Swapping side chains on a nanobody against an Actinoplanes protein

The target was a cytoplasmic protein from Actinoplanes, or possibly one domain of it. The site was a mostly helical surface, mixing hydrophobic and acidic side chains with a few stretches of loop.

Target sequence: MGIHDILEGKKHWRAHVARIKALPPDYRIVYQEMQKYLFKVGPVDLVDGRLFAGILDFFEEGAAAGTGVLDLIGPDVAAFTDGLIKDSPTYADLYQQSLAKKAKEAADRPTRP

Starting nanobody (VHH): QVQLVETGGGLVQAGGSLRLSCAASGNSVKILRMGWYRQAPGKQRELVAAINAVGTTNYADSVQGRFTISRDNAKNAVYLQMNSLTPEDTAVYFCNAKAFDYLLGFTYGSYWGQGTQVTVSS

Here is the predicted structure of the unmutated complex.
Amino acid sequence: MGIHDILEGKKHWRAHVARIKALPPDYRIVYQEMQKYLFKVGPVDLVDGRLFAGILDFFEEGAAAGTGVLDLIGPDVAAFTDGLIKDSPTYADLYQQSLAKKAKEAADRPTRP
Amino acid sequence: QVQLVETGGGLVQAGGSLRLSCAASGNSVKILRMGWYRQAPGKQRELVAAINAVGTTNYADSVQGRFTISRDNAKNAVYLQMNSLTPEDTAVYFCNAKAFDYLLGFTYGSYWGQGTQVTVSS
Repeated sequence: MGIHDILEGKKHWRAHVARIKALPPDYRIVYQEMQKYLFKVGPVDLVDGRLFAGILDFFEEGAAAGTGVLDLIGPDVAAFTDGLIKDSPTYADLYQQSLAKKAKEAADRPTRP
Repeated sequence: QVQLVETGGGLVQAGGSLRLSCAASGNSVKILRMGWYRQAPGKQRELVAAINAVGTTNYADSVQGRFTISRDNAKNAVYLQMNSLTPEDTAVYFCNAKAFDYLLGFTYGSYWGQGTQVTVSS
């Protein structure tokens, strides 16, 4: 990873944070809770930048239309967030790979998890 | 990629009713919200009604109490029952779906139907 790649990553992250800060307060709180939830319970490979960018696109469009965040996604933020990843064909594959990797690491080398 | 098929438009007398239907199809998509927008000649496209995956609805003030949106999640379909129609409801009605496309790496998109004409004569 070169210096230019590091600087591009930092610029991308700062732009992402700026978009979050520009959201109305109700949207910002919900987005931050979704982000924490996805990092806690989701396979790391599913929570790439495209998912977060897509959620922001959806939220920005809803906010611009004047829709309240809970009217947009419903009152159960965790259920909405689970719905984004749980029914994905790639989620089942990635989850099974994660379980197999953890089982192998426990049996062979406890240093990757 | 989401494809939307609209039906149910037409000509109706003032005071009458119409039911619009829209079915969304696509491989590996998660429909987050569906709805109806309308555009009358010389006006901007406006939201009429929307419904999310858990049944939360939103209506434009001008149609509240006269129009009802409903959904069939198994078919990825939404319906708009339009009662007590007036000439001011005359417009092209567009179905909209907001969805994630998992084949494109969780790409968010807003997808539109071709529109169906609703004409309310006095």

Residues are numbered sequentially along each chain, not by an antibody scheme. All structures and effects on binding here are a prediction model's presumably reasonable guesses, not measurements. Each variant made one swap in a binding loop (CDR) of the baseline, the best nanobody so far.

1. Swapping phenylalanine 100 to histidine in CDR3 made the modelled interaction weaker. The phenyl ring had nestled among the target's Leu51, Gly54, Ile55 and Leu84, whereas the variant could not be placed reliably. Histidine was probably too polar for this greasy patch.

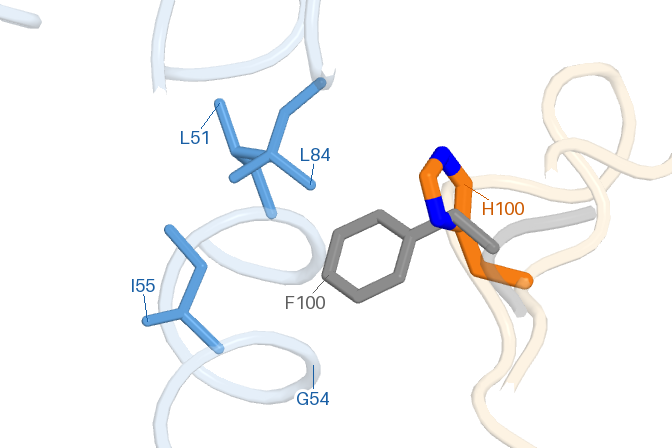
Phenylalanine 100 (gray) to histidine (orange), with target Leu51, Gly54, Ile55 and Leu84 in blue. The close-ups each come from a single predicted structure, whose polar contacts are dashed; the text goes by what most predictions agree on, which may be fewer bonds.

2. Changing lysine 30 to arginine in CDR1 left computed binding about the same, so lysine stayed. A salt bridge to target Asp87 gave way to hydrogen bonds with the backbone of Gly83, Leu84 and Lys86. Binder Tyr102 also lost its hydrogen bond to target Leu84, so gains and losses may have cancelled.

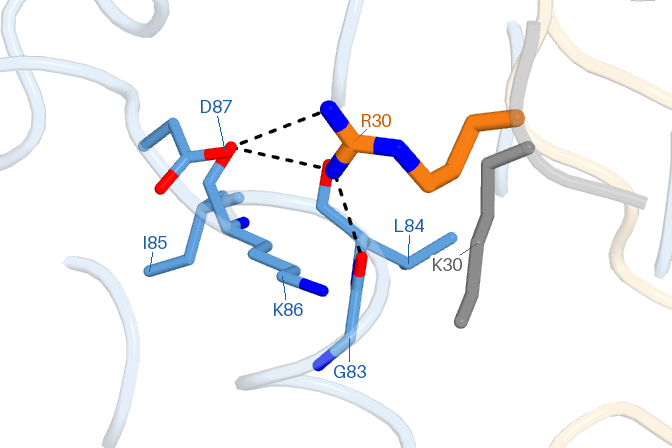
Lysine 30 to arginine, beside target residues Gly83 through Asp87.

3. The calculation strongly disfavored tyrosine 108 to lysine in CDR3. Tyrosine had lain across target Gly54, Asp57 and Phe58 while hydrogen bonding to Glu61. With lysine, no dependable complex emerged, suggesting that a positive charge could not replace the ring even beside acidic residues.

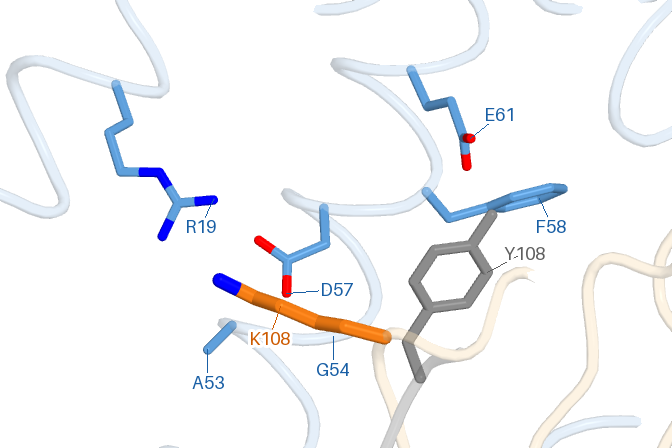
Tyrosine 108 to lysine, overlaid on the baseline pose near target Gly54, Asp57, Phe58 and Glu61.

4. Computed binding went down on swapping threonine 56 to arginine in CDR2. Arginine kept threonine's contact with target Asp71 and added a salt bridge to it. However, binder Arg33 lost touch with target Leu72, and binder Lys98 with target Phe58, which may have outweighed the new charge pair.

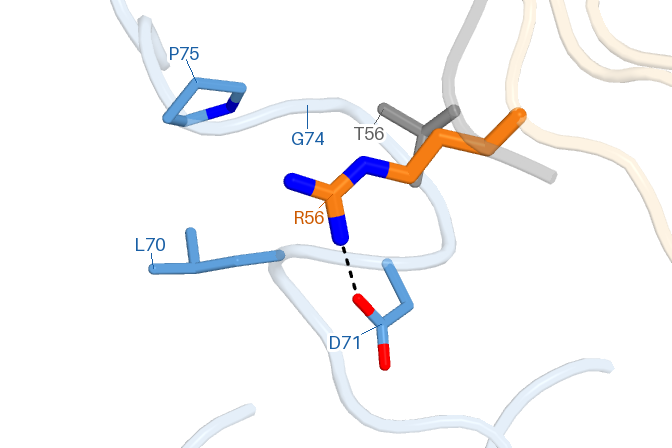
Threonine 56 to arginine, with target Leu70, Asp71, Gly74 and Pro75.

5. Changing lysine 98 to glutamine in CDR3 made the modelled interaction stronger, and this variant became the baseline. Glutamine still leaned on target Phe58 and replaced the salt bridge to Glu61 with a hydrogen bond. Binder Lys30, Arg33 and Val54 gained contacts with target Leu84, Phe58 and Phe80, respectively. A shorter, neutral side chain may have let the loops settle more snugly.

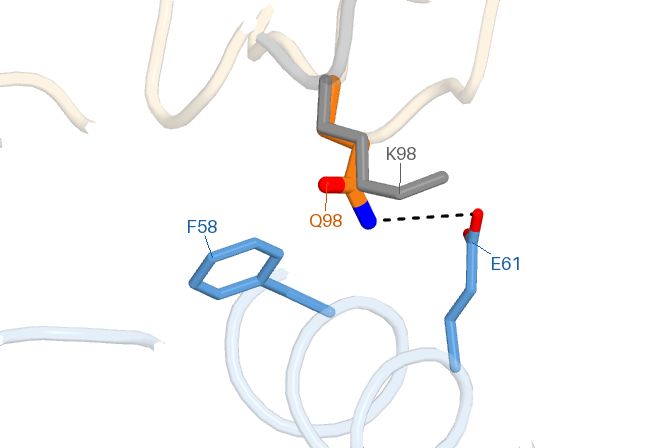
Lysine 98 to glutamine, next to target Phe58 and Glu61.

6. Swapping leucine 32 to serine in CDR1 sent computed binding sharply down. Leucine had sat against target Phe58, Phe80 and Leu84, and the variant had no trustworthy placement. Small, polar serine presumably left this hydrophobic cluster uncovered.

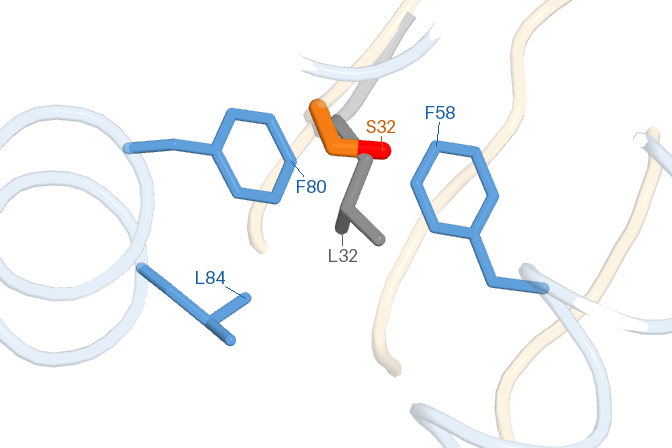
Leucine 32 to serine, overlaid on the baseline pose with target Phe58, Phe80 and Leu84.

7. The modelled interaction got much weaker with lysine 30 to glutamate. Lysine had paired with target Asp87, bonded to the Gly83 backbone and touched Leu84. Glutamate found a salt bridge to target Lys86 but sat close to Asp87, where repulsion was likely. Binder Gln98 also lost its hydrogen bond to target Glu61.

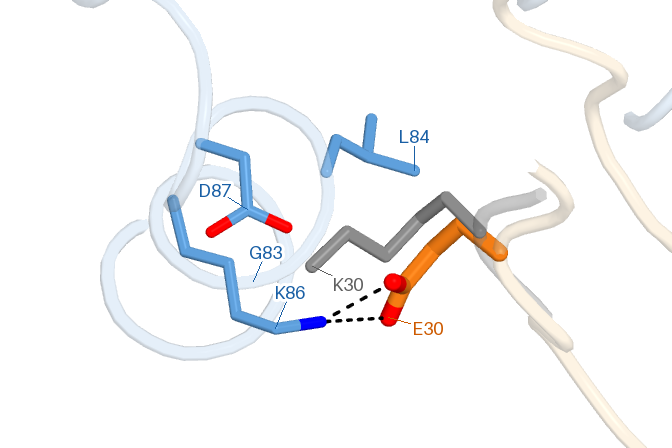
Lysine 30 to glutamate, with target Gly83, Leu84, Lys86 and Asp87.

8. Tyrosine 108 to leucine was heavily disfavored by the calculation. Leucine touched target Asp57, Phe58 and Glu61, but missed Gly54 and had no hydroxyl to offer Glu61. Binder Ser110 lost its own bond to that glutamate, so hydrophobic contact alone seemed insufficient here.

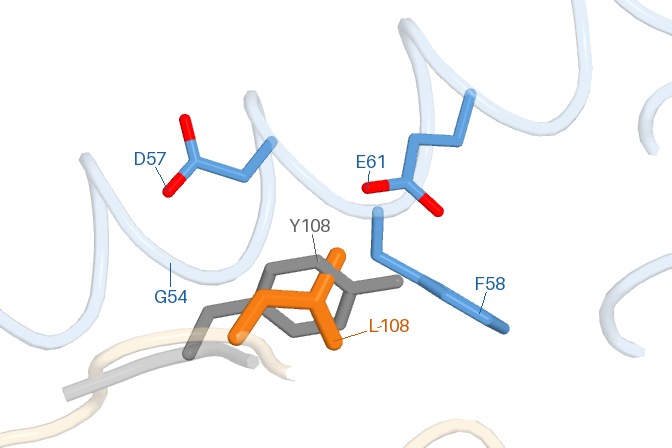
Tyrosine 108 to leucine, against target Gly54, Asp57, Phe58 and Glu61.

9. With tyrosine 108 to glutamine, computed binding fell steeply. Of tyrosine's partners on the target, only Asp57 remained. Glutamine can form hydrogen bonds, but apparently lacked the shape to cover Phe58 and reach Glu61.

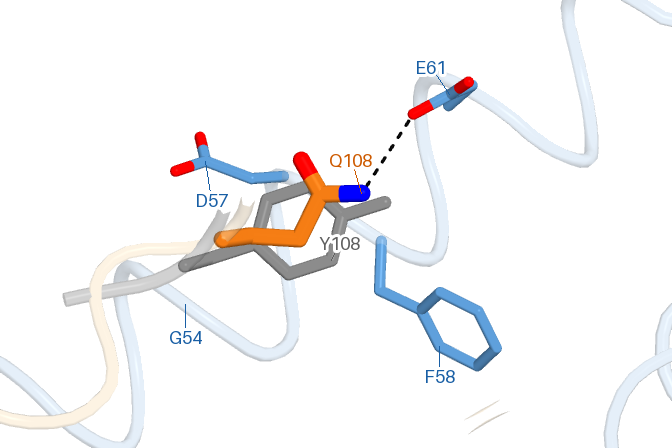
Tyrosine 108 to glutamine, with target Gly54, Asp57, Phe58 and Glu61.

10. Tyrosine 108 to lysine, now on the baseline carrying Gln98, again made the modelled interaction far weaker. The ring's contacts gave way to an uncertain placement, as before. Removing the positive charge at binder position 98 had evidently not made lysine acceptable here.

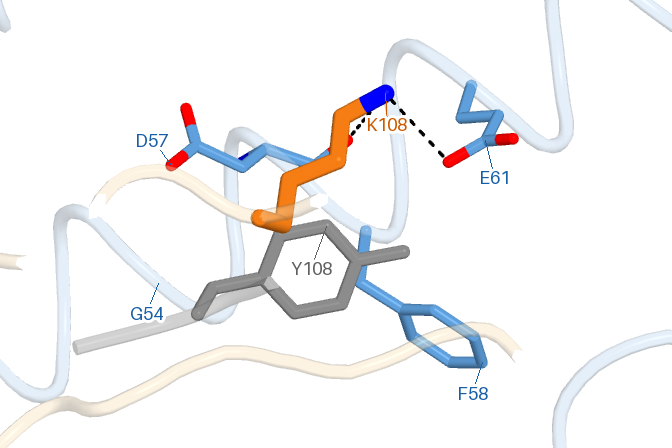
Tyrosine 108 to lysine, beside target Gly54, Asp57, Phe58 and Glu61.

11. The calculation disfavored serine 110 to lysine in CDR3. Serine had hydrogen bonded to target Glu61, while lysine rested against it without forming a salt bridge. Binder Tyr108 gained contact with the same glutamate, seemingly too little to repay the lost bond.

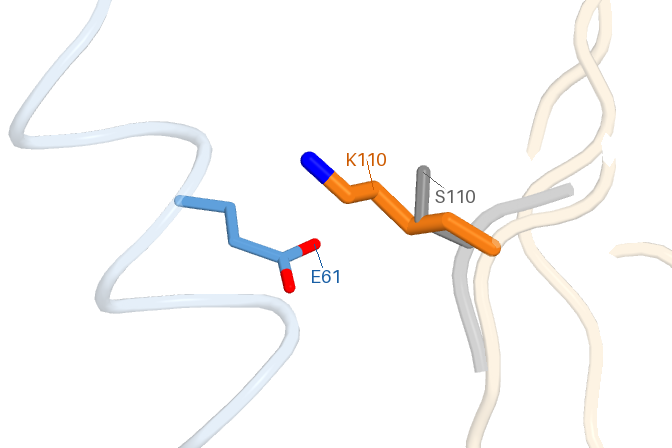
Serine 110 to lysine, next to target Glu61.

12. Changing asparagine 52 to aspartate in CDR2 drove computed binding far down. Asparagine had bonded to the backbone of target Leu72 and Ile73 and touched Phe80, but the variant's position was unresolved. Aspartate has a similar shape, yet cannot donate hydrogen bonds, and its charge probably sat badly near backbone carbonyls.

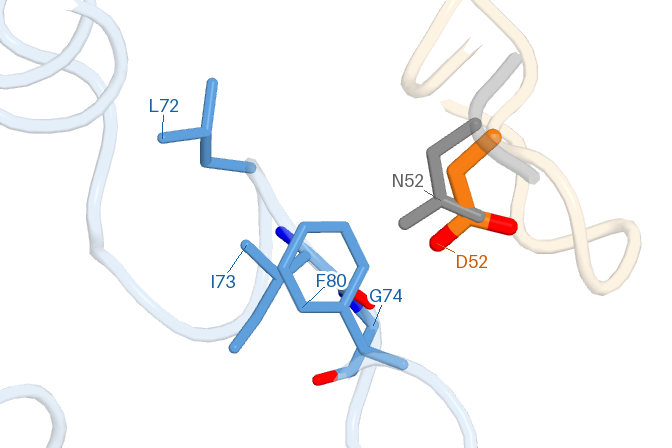
Asparagine 52 to aspartate, with target Leu72, Ile73, Gly74 and Phe80.

13. Tyrosine 108 to glutamate greatly weakened the modelled interaction. No convincing arrangement of the two proteins emerged. Besides removing the ring from target Phe58, the swap would have put a negative charge near Asp57 and Glu61, a likely added penalty.

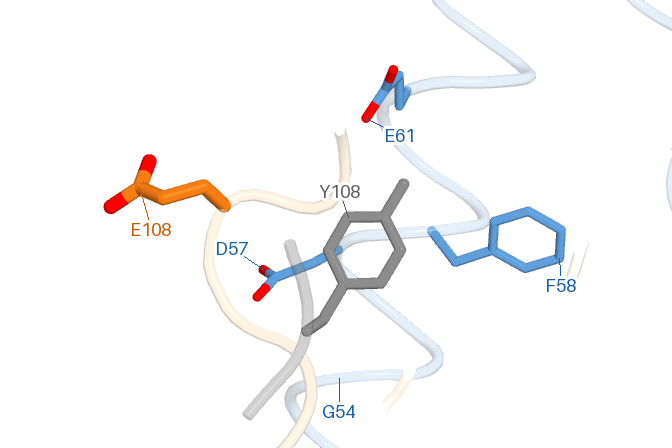
Tyrosine 108 to glutamate, overlaid on the baseline pose near target Gly54, Asp57, Phe58 and Glu61.

14. Computed binding dropped sharply with leucine 32 to tyrosine. The ring kept contact with target Phe58 and Phe80 and bonded to the Ile73 backbone, but lost Leu84. Binder Lys30, Val54 and Phe100 lost contacts too, suggesting that the extra bulk disturbed the surrounding fit.

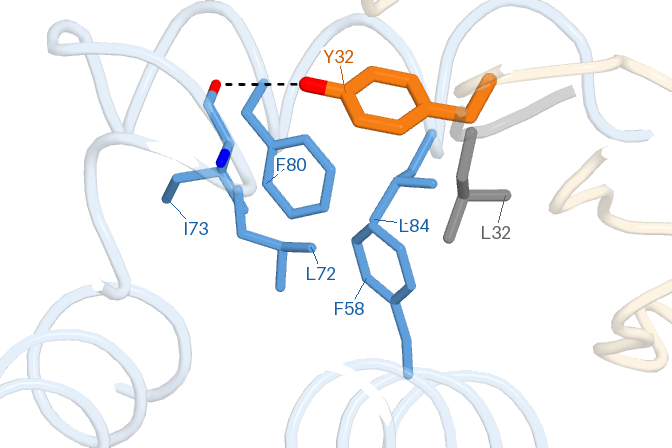
Leucine 32 to tyrosine, among target Phe58, Ile73, Phe80 and Leu84.

15. Leucine 32 to asparagine was strongly disfavored in the calculation. Without leucine against target Phe58, Phe80 and Leu84, the nanobody had no well-defined position. Asparagine is close to leucine in size, which pointed to polarity as the problem.

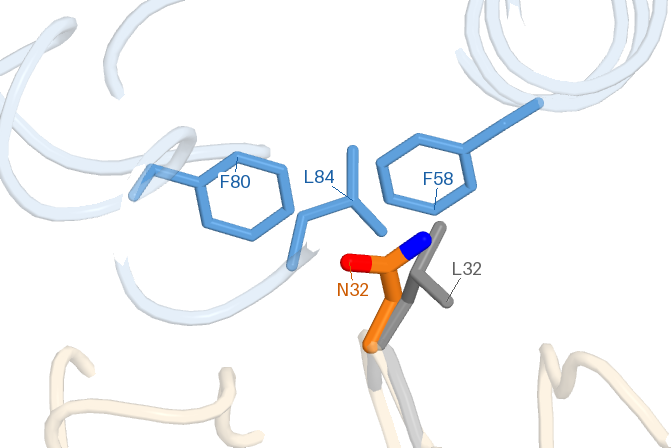
Leucine 32 to asparagine, overlaid on the baseline pose with target Phe58, Phe80 and Leu84.

16. Swapping asparagine 52 to methionine left the modelled interaction essentially unchanged, and the baseline stood. Methionine touched target Leu72 but gave up asparagine's backbone bonds, and binder Lys30 and Arg33 lost contacts. In possible compensation, binder Val54 reached target Ile73 and Gly74, and binder Thr56 bonded to the backbone of target Asp71.

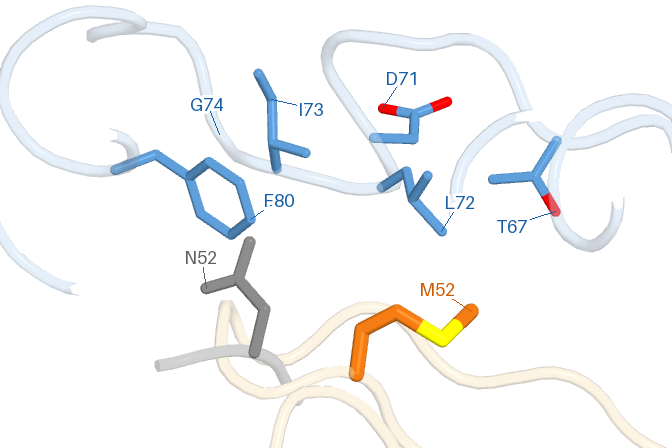
Asparagine 52 to methionine, with target Asp71, Leu72, Ile73, Gly74 and Phe80.

17. Computed binding held about level with valine 54 to isoleucine in CDR2, so the swap was not kept. Isoleucine retained valine's contact with target Phe80 and extended to Ala79. The extra carbon apparently fitted but added little.

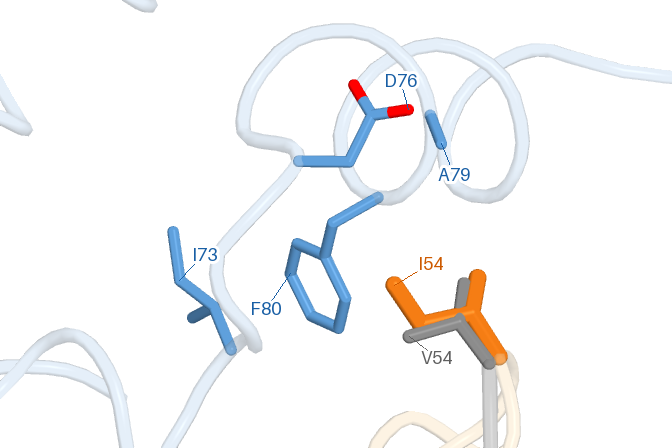
Valine 54 to isoleucine, near target Ile73, Asp76, Ala79 and Phe80.

18. Leucine 32 to glycine made the modelled interaction much weaker. No side chain remained to meet target Phe58, Phe80 and Leu84, and the complex could not be predicted reliably. Glycine may also have loosened the loop.

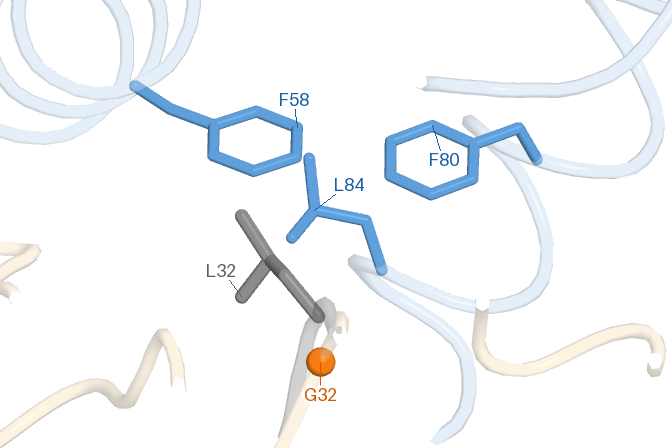
Leucine 32 to glycine, overlaid on the baseline pose with target Phe58, Phe80 and Leu84.

19. The calculation favored alanine 53 to leucine in CDR2, and the swap joined the baseline. Alanine had made no consistent contact, whereas leucine reached target Phe80 and Gly83, plausibly burying more nonpolar surface. Binder Lys30 gained a hydrogen bond to the backbone of target Lys86, and binder Tyr102 one to target Ser88, although the binder's Arg33 and Phe106 gave up contacts.

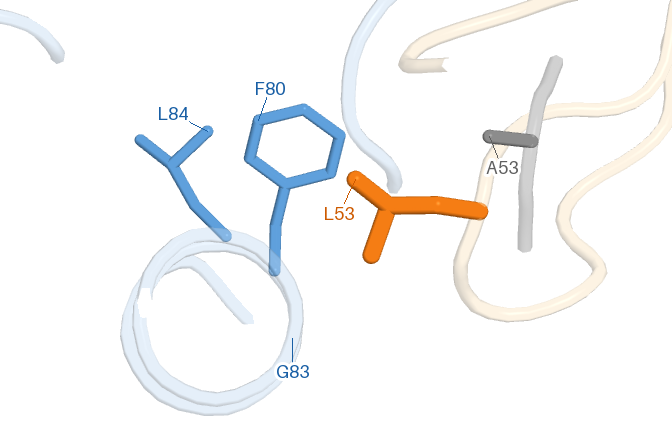
Alanine 53 to leucine, beside target Phe80, Gly83 and Leu84.

The best design overall carried lysine 98 to glutamine and alanine 53 to leucine, and its modelled interaction was far stronger than the starting nanobody's. Its interface was predicted with confidence.

Final sequence: QVQLVETGGGLVQAGGSLRLSCAASGNSVKILRMGWYRQAPGKQRELVAAINLVGTTNYADSVQGRFTISRDNAKNAVYLQMNSLTPEDTAVYFCNAQAFDYLLGFTYGSYWGQGTQVTVSS

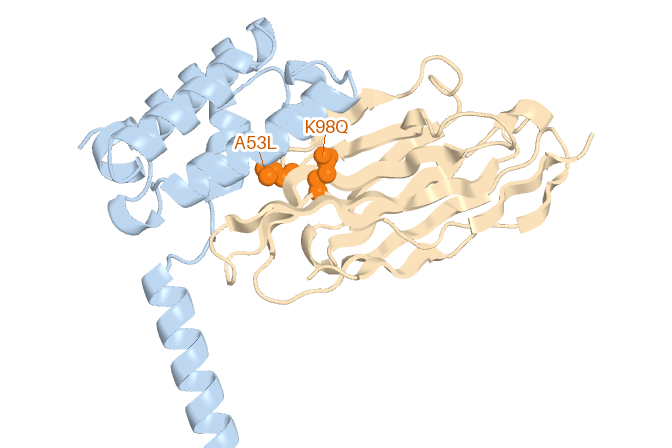
The final complex, with the target pale blue, the binder pale orange, and binder Leu53 and Gln98 as orange spheres.

For this target, the predictions favored well-fitted hydrophobic side chains over its Leu51, Ile55, Phe58, Phe80 and Leu84. On the binder, that meant phenylalanine at 100, leucine at 53 and especially leucine at 32, where smaller, polar and bulkier replacements all fared badly. Around target Phe58 and Glu61, they favored neutral side chains able to hydrogen bond: tyrosine at 108, which no tested substitute approached, glutamine at 98 and serine at 110. Binder position 30 accepted lysine or arginine, 52 asparagine or methionine, and 54 valine or isoleucine.

The predictions argued against acidic residues at binder positions 30, 52 and 108, and against positive ones at 56, 98, 108 and 110. An acidic neighbor on the target was not, by itself, a good reason to add a positive charge.